# Substitutions in a minibinder against an antibiotic biosynthesis monooxygenase

The target was an antibiotic biosynthesis monooxygenase from Actinomycetes, or possibly one domain of it.

Target sequence: MYTFINRFTVSGDAAEFEGLLGKITEYMSRQPGFRSYKLYRSSNDPKVYVETAEWDDGGSHKQAVGRDGFRALVGPVMKLATAEPGPFELVSQQVG

Starting 72-residue minibinder: SQEQRDENEIDVAILMAEMYLAGAEVVKGQDDALARNFRREFRKFVRKLRKVVRKFPGNARLRRLLRLLEAA

The two are predicted to dock like this:
């Protein structure tokens, strides 16, 4: 299980940003190894979003990002937001 | 493990390089100063990628990806 987390600060139109991420997620959901995706918007600062995605492994994520389909979709996001991806390891998990 | 952390950092560097490269192409001709900044950031992440890829000399796929990014 590979978890990828990315924090965005949106300077452009939020609805347009969310629409673009939806198109990217639809593409990513068809890639080998994709598991799940969540997009959060900060309640206190509506310019801030955090996405989390789960993949079978880091290789699957690398392959998906490296395909032309991703590059064709992601460019317009860069007009609307900055991105701060970080490597994350699962430290603990509780299920209720 | 250190190897897993290095692989994760490779994944991040590839992502950032792809995003900055795609962003530069979208804004080229519209905001050329921003396009130049995006290409500068792109080159920065390609350099980071090169450093980490050296730790995996037997990975031909990774070396090929690096060459493609260096040529972009």

The target site combined nonpolar residues on strands (Phe4, Pro85) and helices (Val65, Phe70, Val74, Met78) with the positively charged Lys62, Arg71 and Lys79. All structures and binding outcomes described here were computed rather than measured.

## L15D

This substitution in the binder's first helix made the predicted grip on the target far looser. Leu15 had rested against the target's Phe4, Val65, Phe70 and Pro85, whereas the variant could not be placed reliably. Burying a carboxylate among nonpolar groups was probably too costly.

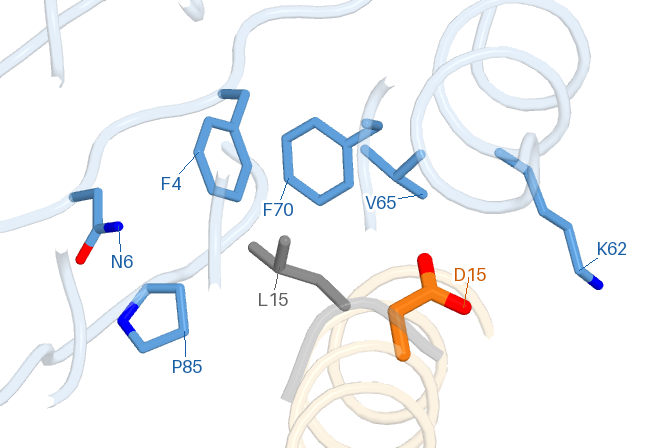
L15D, with the old side chain gray, the new one orange and target residues, including Phe4, Val65, Phe70 and Pro85, blue. The close-ups each come from a single predicted structure, whose polar contacts are dashed; the text follows the consensus of the predictions, so the two can differ.

## L15V

Predicted binding improved with L15V. Valine kept the position nonpolar and still met the target's Phe4, Val65 and Pro85, but no longer reached Phe70. These contacts did not explain the gain. The design became the running best.

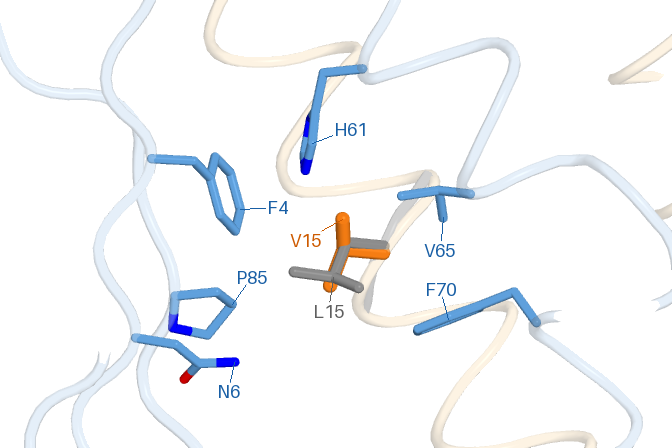
L15V among target Phe4, Val65, Phe70 and Pro85.

## A22F

Modelling A22F gave severely impaired binding. Ala22, in the first helix, had fitted against the target's Arg71 and Val74. No dependable complex emerged with phenylalanine, suggesting too little room for a ring.

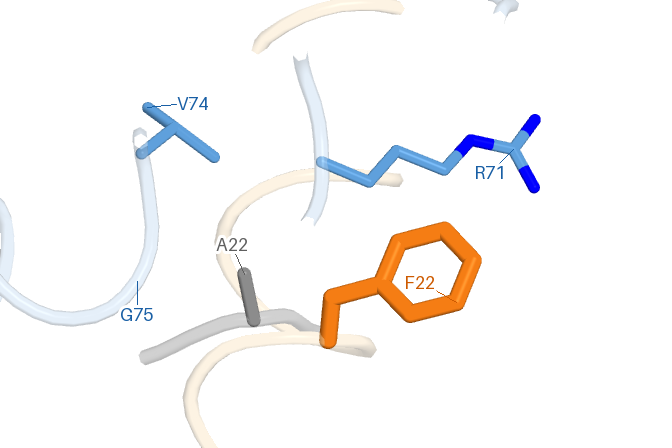
A22F beside target Arg71, Val74 and Gly75.

## V27M

The V27M design roughly matched the running best in predicted binding. Both side chains lay against the target's Lys79 from the end of the first helix. The extra length found no new partner, and valine stayed.

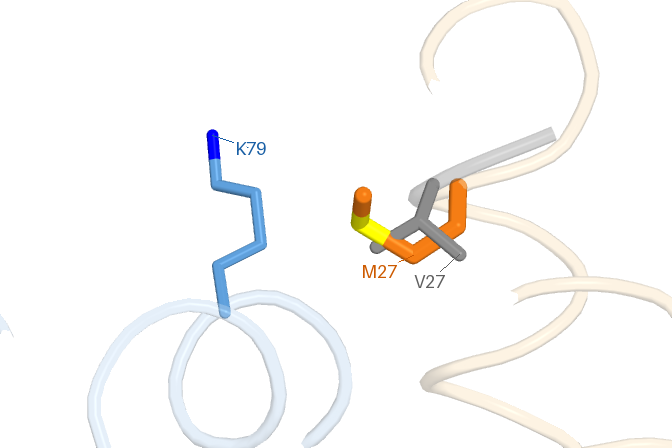
V27M beside target Lys79.

## M19A and V27W

Versus the running best, this variant was predicted to be a much weaker binder. Met19 had reached from the first helix to the target's Phe70, Val74, Met78 and Ala83, and Val27 to Lys79; the variant had no trustworthy placement. An emptied hydrophobic patch, an oversized tryptophan or both could have been responsible.

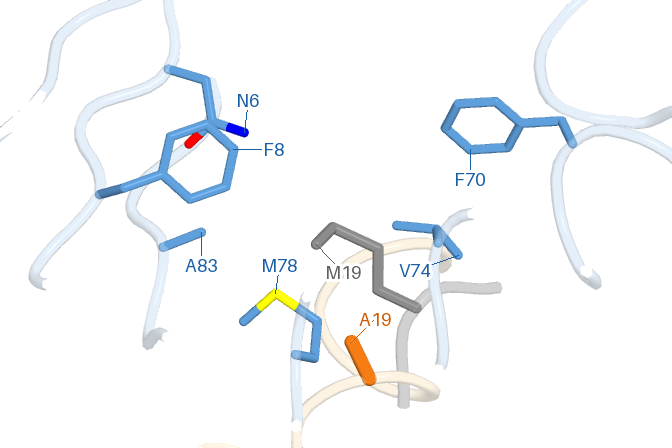
M19A among target Phe70, Val74, Met78 and Ala83.

## L21A

With L21A, computed binding stayed about where it was. Leu21 in the first helix had leaned on the target's Arg71, while alanine made no lasting contact. That packing appeared dispensable, but the substitution was not kept.

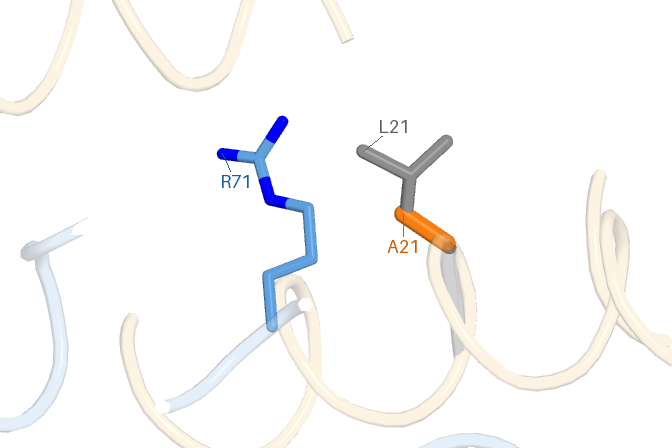
L21A near target Arg71.

## Q4M and D11L

This first-helix pair loosened the modelled grip. Met4 settled against the target's Glu89, which Gln4 had only grazed. Leu11 traded contact with the target's Phe4 for Pro87 and lost the hydrogen bonds from Asp11 to the target's Tyr2 and His61, a plausible cause of the decline.

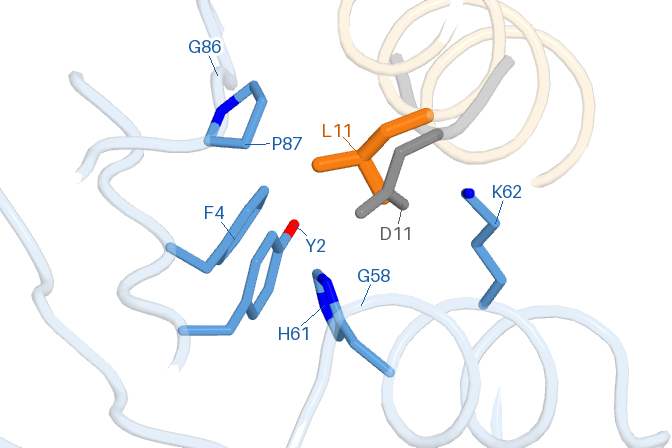
D11L among target Tyr2, Phe4, His61, Lys62 and Pro87.

## N8S

Predicted binding was essentially unchanged by N8S. Serine, like asparagine, met the target's Pro87 from the first helix, so the shorter polar group apparently sufficed. Asparagine was retained.

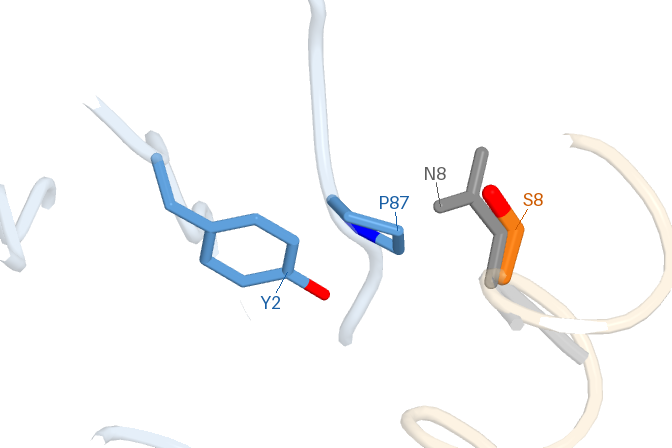
N8S near target Tyr2 and Pro87.

## Q4R and D11L

The calculation for Q4R with D11L indicated impaired binding. Arg4 turned a glancing contact with the target's Glu89 into a salt bridge, but Leu11 again forfeited the hydrogen bonds to the target's Tyr2 and His61. Two setbacks sharing D11L implicated it, although it was never tested alone.

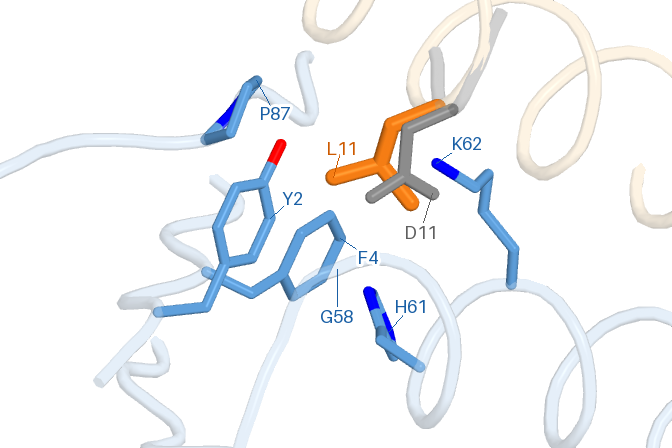
D11L beside target Tyr2, His61 and Lys62.

## E7Q and L21Q

Together, these first-helix substitutions outperformed the running best in predicted binding. Gln7 only brushed the target's Lys62, formerly salt-bridged to Glu7, and Gln21 gave up leucine's contact with the target's Arg71.

Elsewhere, the binder's Asp11 exchanged its hydrogen bonds to Tyr2 and His61 for a salt bridge with Lys62, which the binder's Ile14 no longer touched. In the binder's loop, Gln30 gained a hydrogen bond and Asp32 a salt bridge to the target's Lys79. This rearrangement may have produced the gain, which could be assigned to neither substitution alone. Both were carried forward.

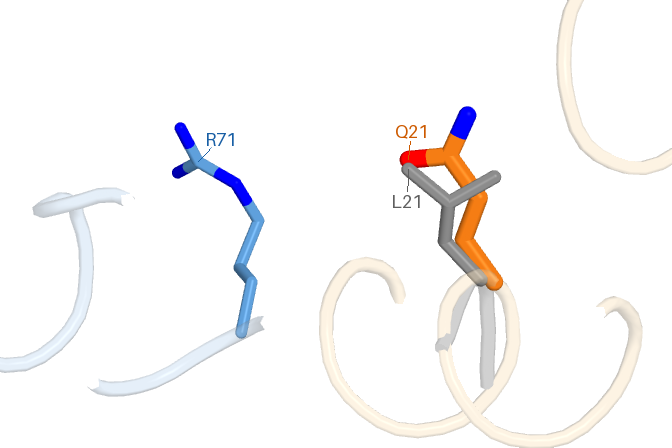
L21Q near target Arg71.

## V12K

The V12K variant was expected to bind about as well as the running best. Val12 in the first helix had skimmed the target's Pro85, Gly86 and Pro87; lysine skimmed only Pro85. The binder's Val15 and Met19 gained packing against that proline without evident benefit, and Val12 stayed.

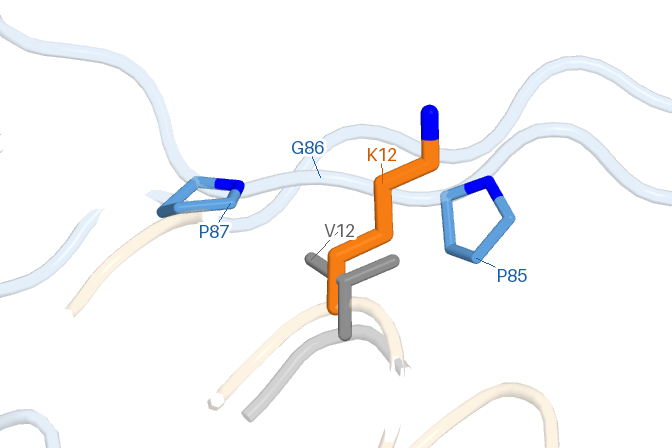
V12K near target Pro85, Gly86 and Pro87.

## N37G

N37G, in the second helix, left predicted binding much where it was. Asparagine had scarcely reached the target's Ser11, and glycine had no stable partner, so there was probably little to lose. The substitution was not adopted.

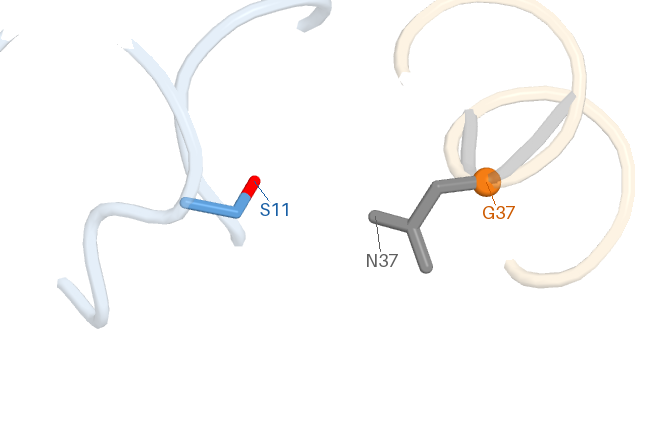
N37G near target Ser11.

## N8A and G23I

The computed grip was far looser with these first-helix substitutions. Asn8 had contacted the target's Pro87, and Gly23 had lightly touched its Gly75 and Met78; the variant yielded no convincing complex. Since position 8 had tolerated serine, crowding by isoleucine was the likelier, though unproven, cause.

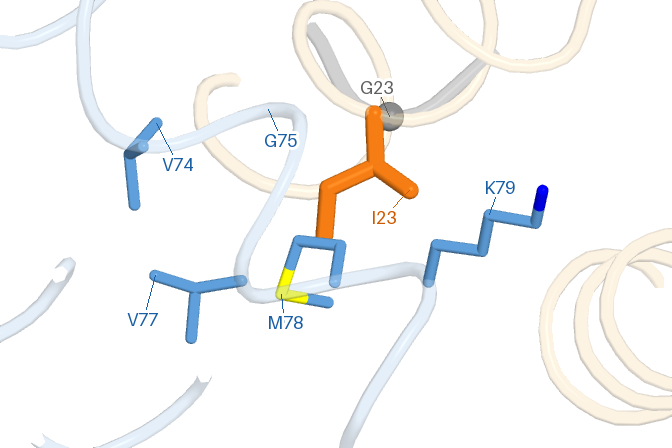
G23I laid onto the earlier design's pose, near target Val74, Gly75 and Met78.

## E18Q and V27E

Predicted binding was greatly impaired by this first-helix pair. Gln18 lost glutamate's salt bridge to the target's Arg71 and merely grazed its Val65 and Gly66. Glu27, like valine, lay against the target's Lys79, forming no salt bridge. The binder's Gln30 also lost its hydrogen bond to Lys79, and its Leu34 left the target's Ser11. The broken charge pair was a likely contributor, but the two effects were not separated.

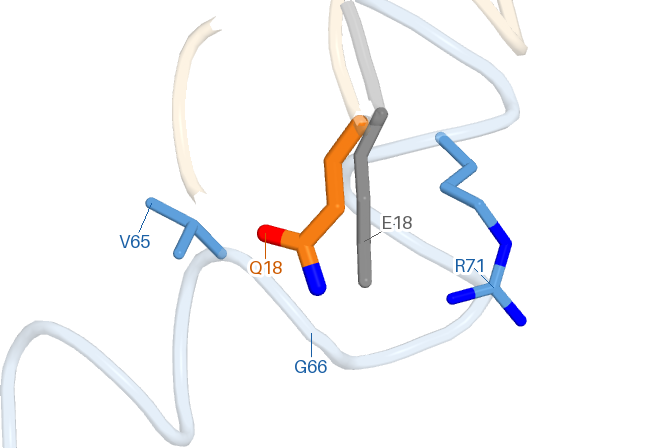
E18Q near target Val65, Gly66 and Arg71.

## V15L

Versus the running best, the V15L variant was predicted to be the stronger binder. Val15 by now touched only the target's Val65, whereas leucine also reached Phe4, Phe70 and Pro85. Fuller packing probably explained the gain, and the reversal of the earlier result suggested that the preferred size depended on the rest of the binder. Leucine was carried forward.

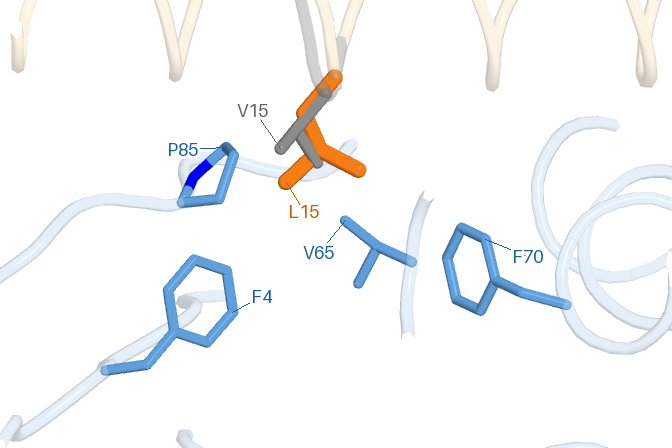
V15L among target Phe4, Val65, Phe70 and Pro85.

## Y20S

Modelling Y20S gave essentially unaltered binding. Tyr20 in the first helix had rested on the target's Met78, which serine hardly reached. New packing between binder Met16 and target Ala83, and a hydrogen bond between binder Asn37 and target Ser11, may have compensated. Tyrosine remained.

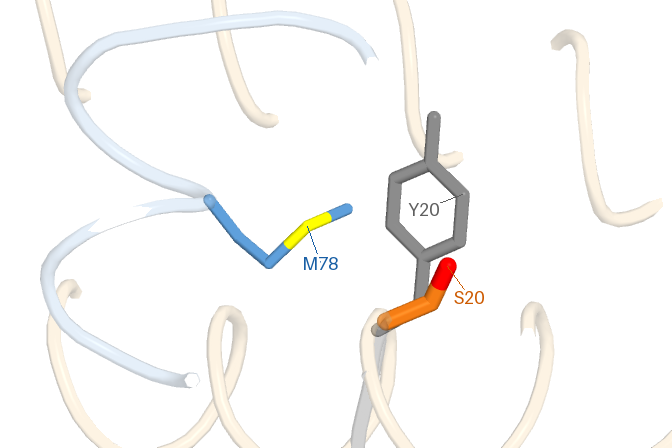
Y20S beside target Met78.

## V12Y and F38I

This pair fell far below the running best in predicted binding. Tyr12 pressed against the target's Pro85, which valine had only skimmed. In the second helix, Ile38 met the target's Lys79 instead of phenylalanine's partner, Met78, and the binder's Met19 lost the target's Phe70. Either substitution might have disturbed the central nonpolar packing.

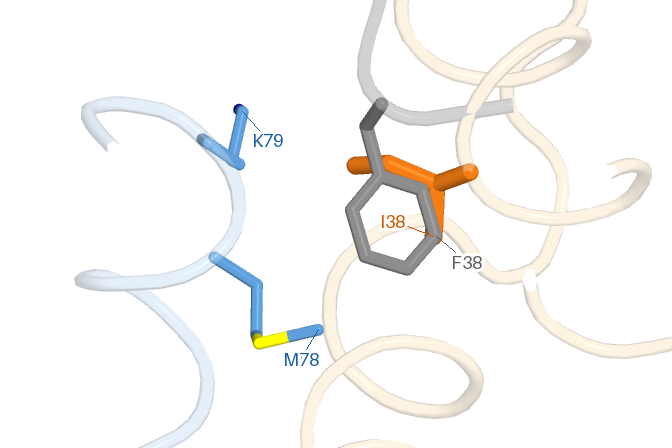
F38I beside target Met78 and Lys79.

## E7Q and L21Q in the final design

The best design overall came from the V15L step and was predicted to bind far better than the start, with a confidently modelled interface. With Leu15 restored, only E7Q and L21Q remained as differences.

Final sequence: SQEQRDQNEIDVAILMAEMYQAGAEVVKGQDDALARNFRREFRKFVRKLRKVVRKFPGNARLRRLLRLLEAA

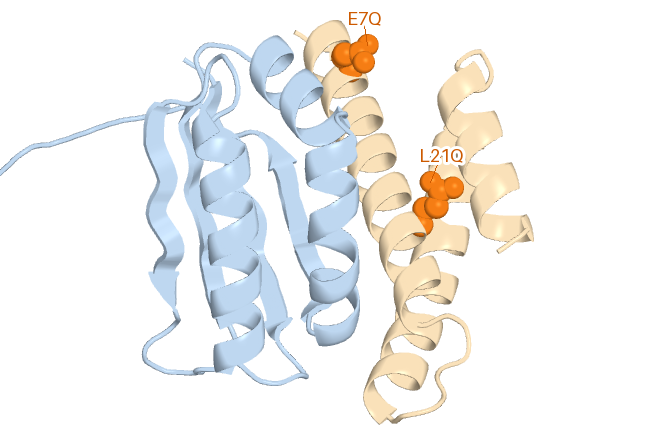
The final complex, with the target pale blue, the binder pale orange and the side chains changed by E7Q and L21Q as orange spheres.

## What the target wanted from a binder

The predictions favored a nonpolar center flanked by partners for the target's positive charges. Binder position 15 needed a hydrophobic side chain, leucine in the final background, against the target's Phe4, Val65, Phe70 and Pro85. The binder's Met19 covered the target's Phe70, Val74 and Met78, with its Phe38 also on Met78.

Around this center, the binder's acidic Asp11, Glu18 and Asp32 paired with the target's Lys62, Arg71 and Lys79, respectively, and glutamines at binder positions 7 and 21 were favored together. Support for positions 11, 18, 19 and 38 came from contacts and paired substitutions only, and position 32 was never varied.

The predictions argued against aspartate at binder position 15, bulk at 22 and probably 23, and designs that removed the acids at 11 or 18 or shortened Met19. Positions 8, 12, 20, 27 and 37 tolerated the single substitutions tried but gained nothing from them.